The target is the bacterial ribonuclease VapC.

Target sequence: MRYVLDSSAIIAYLWDERGAAVTDSLLSDRSLQCYAHAINICEVYYHLLRHSSEEDAEAVLTALLEAGLLLRSDMDTGMWKQAARFKSLGRIALADCFCLALAKRLDATVVTADRHEFEPLVAQGDAQPILFIR

Starting nanobody, numbered sequentially along the chain: EVQLVESGGGLVQPGGSLRLSCAASGGTSSVRFMGWFRQAPGKEREFVAAIFWRSEGAAYADSVKGRFTISADNSKNTAYLQMNSLKPEDTAVYYCAKLGGIGNPDWGQGTLVTVSS

Structure prediction before any mutation:
Amino acid sequence: MRYVLDSSAIIAYLWDERGAAVTDSLLSDRSLQCYAHAINICEVYYHLLRHSSEEDAEAVLTALLEAGLLLRSDMDTGMWKQAARFKSLGRIALADCFCLALAKRLDATVVTADRHEFEPLVAQGDAQPILFIR
Amino acid sequence: EVQLVESGGGLVQPGGSLRLSCAASGGTSSVRFMGWFRQAPGKEREFVAAIFWRSEGAAYADSVKGRFTISADNSKNTAYLQMNSLKPEDTAVYYCAKLGGIGNPDWGQGTLVTVSS
Repeated sequence: MRYVLDSSAIIAYLWDERGAAVTDSLLSDRSLQCYAHAINICEVYYHLLRHSSEEDAEAVLTALLEAGLLLRSDMDTGMWKQAARFKSLGRIALADCFCLALAKRLDATVVTADRHEFEPLVAQGDAQPILFIR
Repeated sequence: EVQLVESGGGLVQPGGSLRLSCAASGGTSSVRFMGWFRQAPGKEREFVAAIFWRSEGAAYADSVKGRFTISADNSKNTAYLQMNSLKPEDTAVYYCAKLGGIGNPDWGQGTLVTVSS
């Protein structure tokens, strides 16, 4: 019942990309808990700055939080060491390693649009379940 | 392509209320996040409120918090802005637009709200 969204899942939702309906259904279900790490929200924010405006970015962030997205900014020693362990496994962007570490901490399912980056980790046995939106 | 059309503007006295409508056409499944903006004469367009249609998460500019309420009705493909306790400073042309998309919103003609005694 707990989900951690990476930036790609949120961006797909905002830009109505393939898989957006999956993210929309998770955010629309009041019985579910959807989290995001601040580093992944930083990525969403900068994408909006590049393609729209800061006013638009602020509105989107505020609306996501009002919709019930639970922002986490965990950066204690245990968190970033766990992110480092995921990063050491290969070709995972550091920001997504924080998504994975947060999901492990919360016993949550990761939600992502980036199958190529995350799929190799399924075989490692250490990562939480992953929901690919596409 | 989704088109958003504003309506419901008019003349109202200070302290009064109006309800603006933003009707979507051409496919509502692609409108996930929309906002209301306003532009007073001689001023830049400014953000008023925004909503995610299905989850109904909403954001408001500080100047309208507690007075304006944004809502959505998916069965009618329409979003609403309920404006209460209107002030002369709320006088502007009000626009609705799809947010979170690439590039600038396609601004329409808007709907004029005049708050005057």

Every structure and binding change here is a computational prediction, not a measurement.

## Trial 1

After the binder mutations G57→P + L99→I, does predicted binding go down?

Result: Yes, sharply, so the starting nanobody remains the working design. Binder G57 in CDR2 grazes target A63, E66 and A67, while L99 in CDR3 rests against target D56. The variant cannot be placed reliably, and either mutation could be responsible.

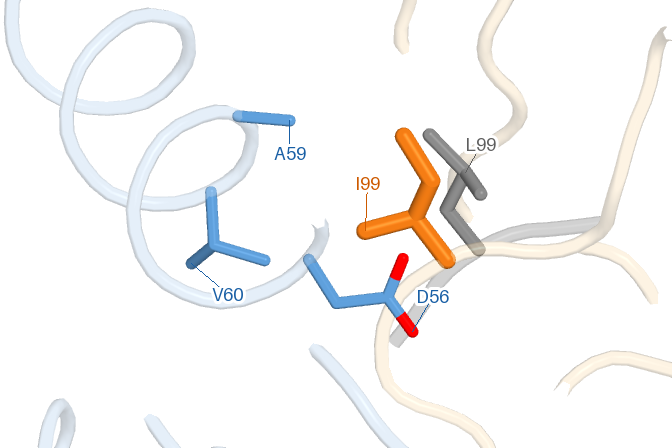
L99→I beside target D56, A59 and V60, with the old side chain gray, the new one orange and target residues blue. In every panel, a dashed line is a polar contact in that particular model; the text follows the consensus of the predictions, so the two can differ.

## Trial 2

Is S29→R predicted to make the binder less effective?

Result: Yes, less effective. Binder S29 in CDR1 only brushes target D16. Arginine might seem a natural partner for that acid, but the variant has no dependable pose, so contacts cannot explain the loss.

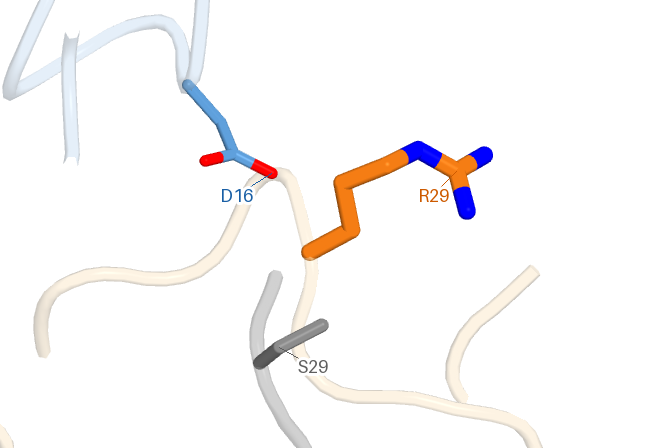
S29→R near target D16, with the variant laid onto the earlier design's pose.

## Trial 3

True or false: the R32→L + S55→I variant is predicted to bind less tightly than the working design.

Result: True, far less tightly. Binder R32 in CDR1 lies against target Y13 and forms salt bridges with D16 and D24, while binder S55 in CDR2 makes only glancing contacts. The variant's placement is uncertain. Leucine cannot form those bridges, a plausible cause, though S55→I may contribute.

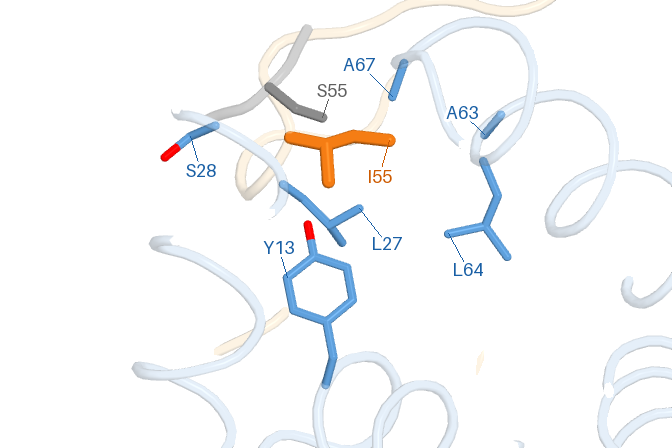
S55→I among target Y13, L27, S28, A63, L64 and A67.

## Trial 4

Might the F52→L variant be expected to bind more poorly?

Result: No, it should bind better, and it becomes the working design. In CDR2, binder F52 sits against target Y13, L14, A63 and L64. Leucine keeps all but L14. The contacts alone do not explain the gain, but a smaller, flexible side chain may fit this hydrophobic patch more comfortably.

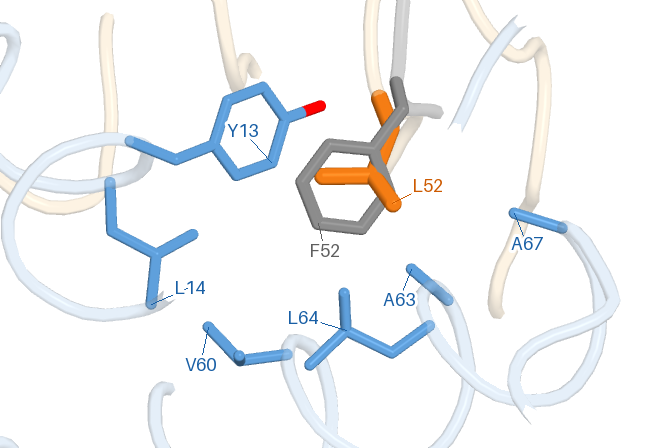
F52→L among target Y13, L14, V60, A63, L64 and A67.

## Trial 5

After R32→A + S55→D + G100→F, does predicted binding fall?

Result: Yes, steeply, and no reliable pose emerges. Alanine removes the side chain that pairs with target D16 and D24, aspartate brings negative charge near D24, and phenylalanine adds bulk where CDR3 glycine skims target L14 and W15. Any of these could hurt.

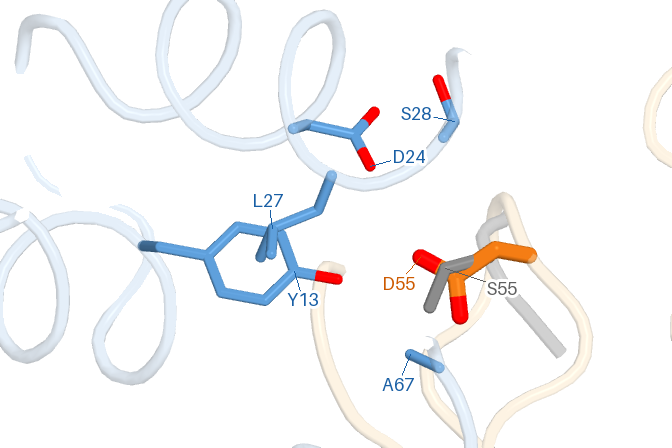
S55→D near target Y13, D24, L27, S28 and A67.

## Trial 6

Does S29→K + A50→P + G100→D render the binder less effective in the model?

Result: Yes, much less. The original residues make only light contacts: binder S29 with target D16, A50 in CDR2 with target A59, and G100 with target L14 and W15. The variant's position is unresolved. Proline may distort its strand, or aspartate may suit its hydrophobic neighbors poorly.

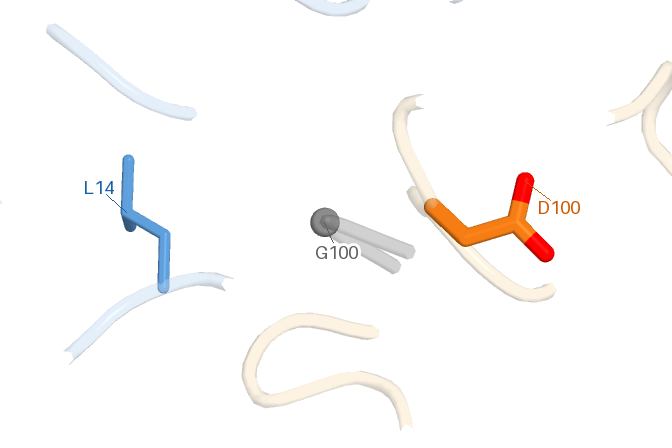
G100→D beside target L14.

## Trial 7

True or false: L52→F + I102→P + G103→D gives weaker predicted binding than the working design.

Result: False. Binding is predicted to be roughly equal, and the working design stays. Binder F52 regains target L14. In CDR3, proline keeps isoleucine's contact with target W15 but loses H51, and neither residue at binder position 103 makes steady contact. Since leucine outperformed phenylalanine earlier, the CDR3 mutations may offset the reversal.

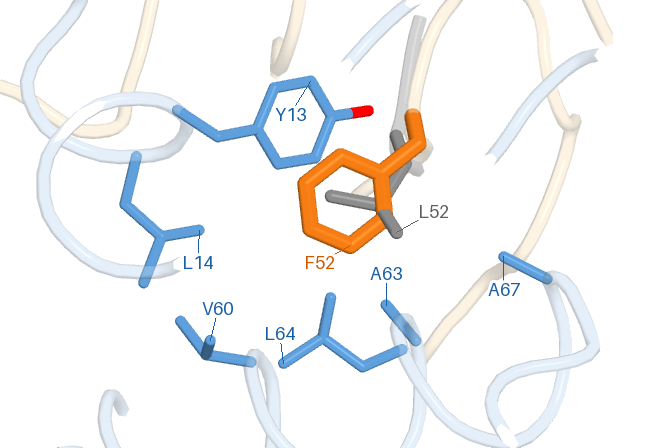
L52→F among target Y13, L14, V60, A63, L64 and A67.

## Trial 8

Would G100→A + I102→P be expected to weaken binding?

Result: No, binding should improve, and both mutations join L52 in the working design. Binder A100 settles against target L14 and W15, which glycine only skimmed. P102 again holds target W15 and gives up H51. The added methyl may fill a hydrophobic gap and proline may stiffen CDR3, but neither is tested alone.

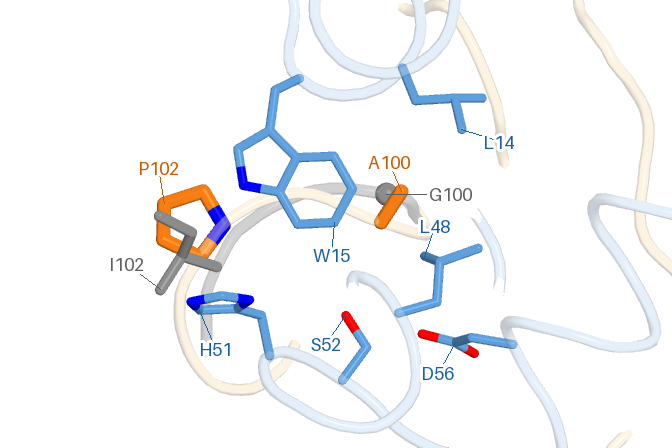
G100→A + I102→P near target L14, W15, L48, H51, S52 and D56.

## Trial 9

With G57→E + L99→P, does predicted binding go down?

Result: Yes, by a large margin, leaving no trustworthy pose. Glutamate at binder position 57 would put an acid near target E66. Proline constrains the CDR3 backbone where L99 lightly meets target L14 and D56. These same two positions changed in trial 1, so their effects remain entangled.

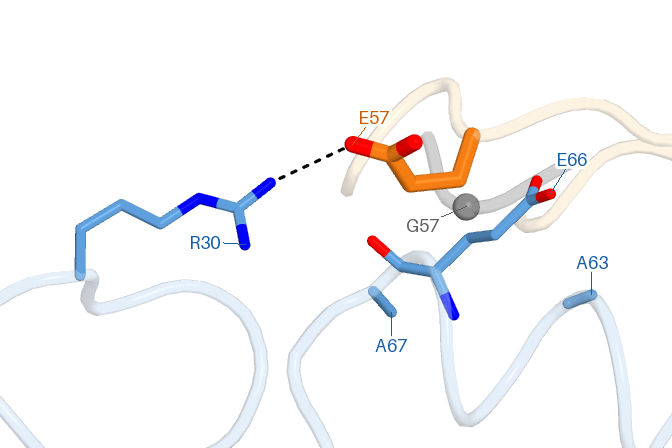
G57→E near target R30, A63, E66 and A67.

## Trial 10

Is S29→R + S30→R + S55→T predicted to make the binder less effective?

Result: Yes, less effective, despite new contacts. In CDR1, binder R30 trades serine's light touch on target D16 for a salt bridge with D24, while R29 finds no steady partner. Binder T55 nestles against target L27, S28 and A67, and binder F33 gains target A63. These gains do not explain the decline, but S29→R was already unfavorable alone.

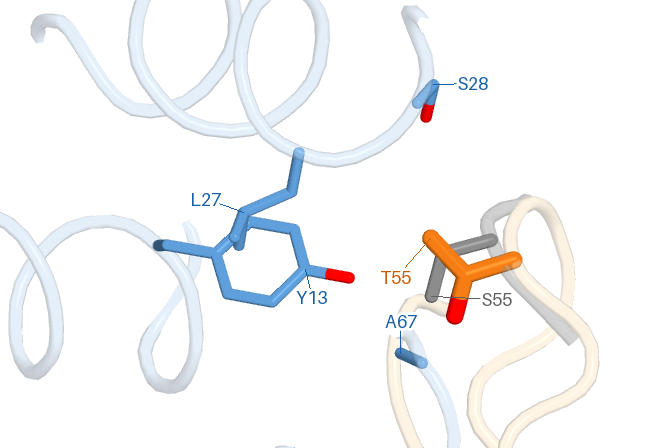
S55→T among target Y13, L27, S28 and A67.

## Trial 11

True or false: the S30→K + A59→L + L99→G variant binds less tightly in the model.

Result: True, predicted binding is much weaker, and the pose is uncertain. Binder A59 in CDR2 fits against target A59 and T62, where leucine may crowd the helix. Glycine removes the side chain at binder position 99, and lysine adds charge near target D16. No single cause can be assigned.

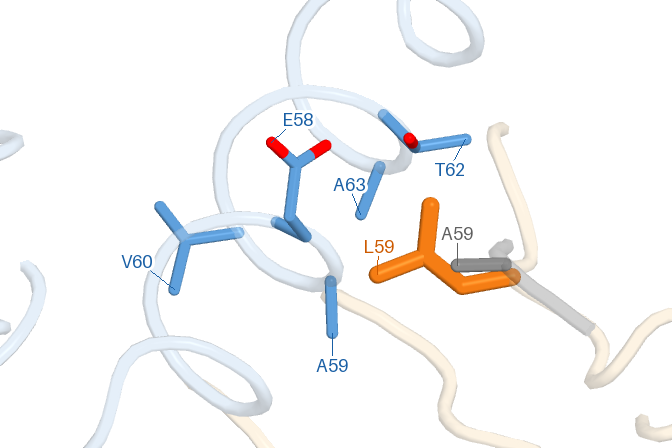
Binder A59→L near target E58, A59, V60, T62 and A63, with the variant laid onto the earlier design's pose.

## Trial 12

Might S30→Q + A58→T + A100→Q be expected to bind more poorly?

Result: No, better binding is expected, and all three enter the working design. Binder Q30 gains a backbone hydrogen bond with target D16. T58 in CDR2, like alanine, only grazes target T62, A63 and E66.

Binder Q100 gives up alanine's close fit against target L14 and W15, instead brushing W15, H51, S52 and D56. Binder P102 also loses close contact with W15, while L99 now presses against target L14, W15 and L48. CDR3 appears to resettle with leucine on the hydrophobic patch, though no one mutation can take the credit.

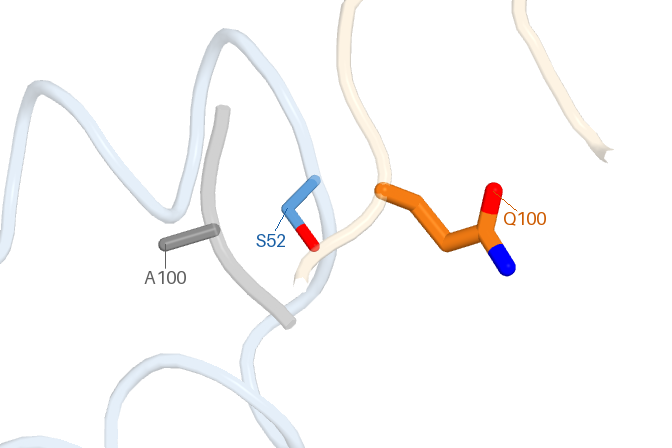
A100→Q near target S52, with the old binder laid onto the new pose.

## Trial 13

After S29→R + P105→N, does predicted binding drop?

Result: Yes, greatly. Binder R29 merely brushes target W15 and D16, forming no salt bridge. Neither proline nor asparagine at CDR3 position 105 contacts the target steadily. The contacts leave the loss unexplained, although arginine has fared poorly here before and proline may support the loop's shape.

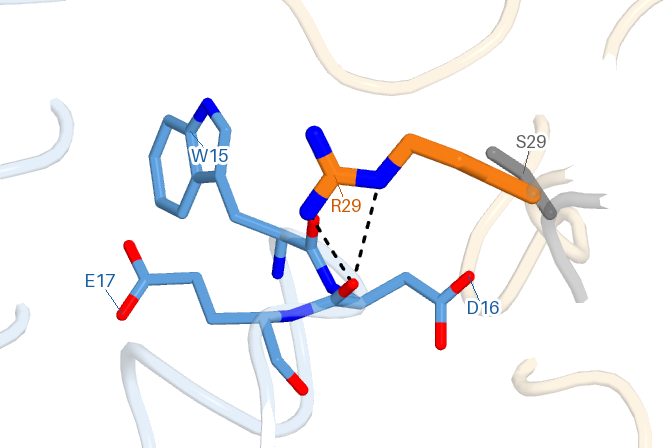
S29→R near target W15, D16 and E17.

## Trial 14

Does F33→K render the binder less effective, according to the prediction?

Result: Yes, far less. Binder F33 in CDR1 covers target A59 and V60, whereas lysine keeps only V60. Elsewhere, binder Q30 and framework residue F47 lose their backbone hydrogen bonds with target D16 and E55. Binder R32 shifts its packing from target D24 to A21, and Q100 gains target D16. Replacing a ring with a charge on this nonpolar surface seems to unsettle the wider interface.

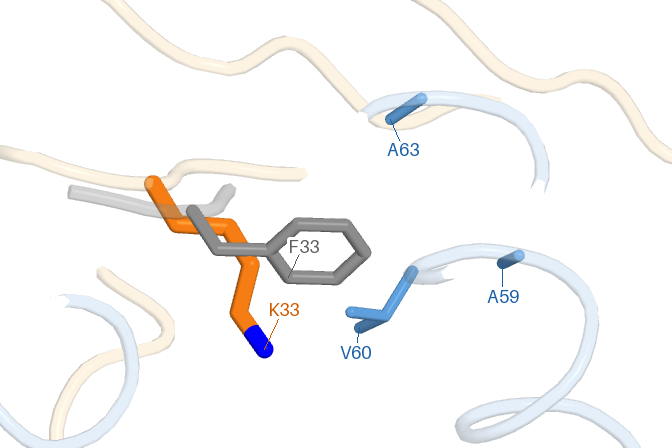
F33→K beside target A59, V60 and A63.

## Trial 15

True or false: the G57→F variant is predicted to bind less tightly than the working design.

Result: True, much less tightly, and it cannot be placed with confidence. Binder G57 lies close to target A63, E66 and A67. This lone mutation suggests that there is little room here, or that CDR2 needs glycine's backbone freedom. Either idea also fits the variants carrying proline and glutamate.

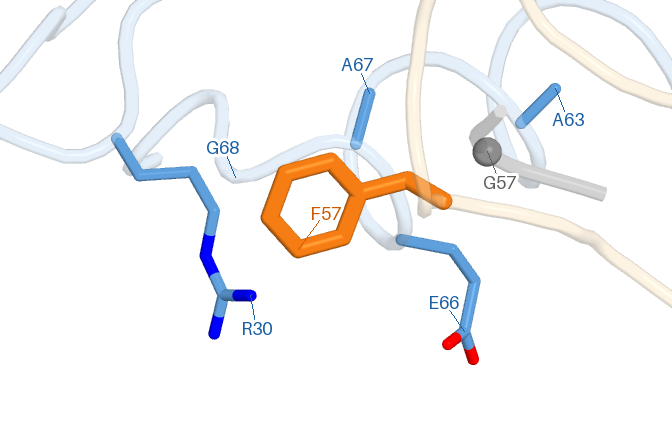
G57→F near target R30, A63, E66, A67 and G68.

## Trial 16

Should poorer binding be expected from Q100→A + P105→N?

Result: Yes, poorer binding is expected. Binder A100 reclaims target L14 and W15, P102 regains W15, and F33 adds target A63. However, binder L99 loses its hold on target L14, W15 and L48, which may matter more. P105→N could also contribute, though that position still makes no steady contact.

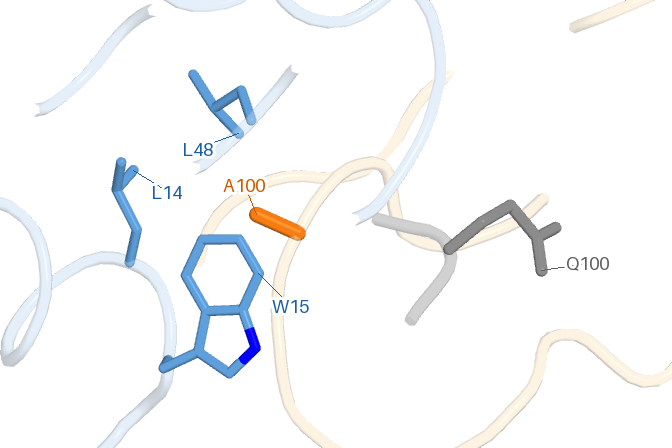
Q100→A near target L14, W15 and L48, with the old binder laid onto the new pose.

## Trial 17

After R54→S + G101→S, does predicted binding go down?

Result: No, it stays about level, and the working design is unchanged. Binder R54 in CDR2 lies against target D24 and S28 and forms a salt bridge with D24. Serine offers a hydrogen bond to D24 instead, which may be enough. In CDR3, binder S101 grazes target H51 just as glycine does.

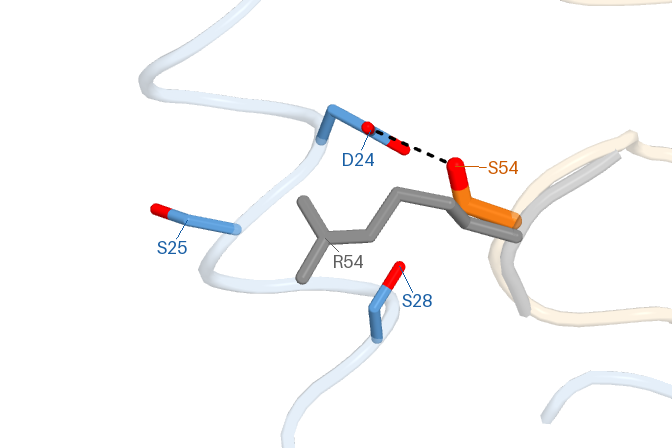
R54→S near target D24, S25 and S28.

## What this target wants

The best design comes from trial 12 and carries S30→Q + F52→L + A58→T + G100→Q + I102→P relative to the start. It is predicted to bind far better than the starting nanobody, with a confidently modeled interface.

Final sequence: EVQLVESGGGLVQPGGSLRLSCAASGGTSQVRFMGWFRQAPGKEREFVAAILWRSEGTAYADSVKGRFTISADNSKNTAYLQMNSLKPEDTAVYYCAKLQGPGNPDWGQGTLVTVSS

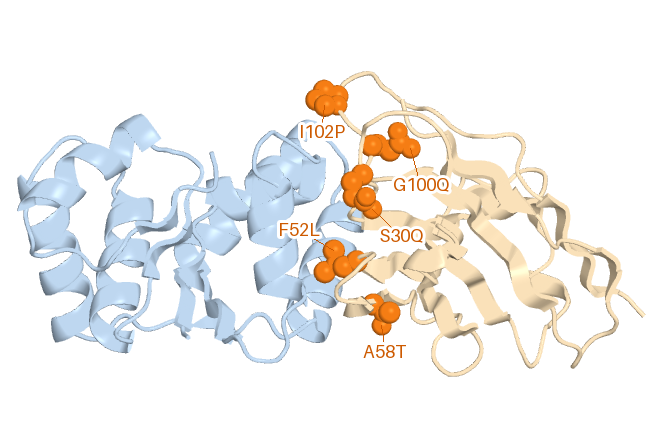
The final complex, with the target pale blue, the binder pale orange and side chains that differ from the start as orange spheres.

The predictions favor hydrophobic side chains against the target's helices. Binder F33 covers target A59 and V60, and leucine outperforms phenylalanine at binder position 52, against target Y13, A63 and L64. Binder L99 meets target L14, W15, L48 and D56, in a loop that does best with Q100 and P102, the latter resting on target H51. Binder F47, never varied, contacts target E55 and A59.

At the acidic target residues D16 and D24, the predictions favor well-placed polar partners. Binder R32 bridges both, although it is never mutated alone, and Q30 adds a backbone hydrogen bond with D16. Binder position 54 appears to accept either arginine or serine.

Extra positive charge is not automatically helpful: the predictions disfavor arginine at binder position 29 and lysine at 33. They also favor keeping glycine at 57. More tentatively, since the evidence comes from combined mutations, they favor leaving binder A50, A59, L99 and P105 alone and avoiding phenylalanine or aspartate at 100.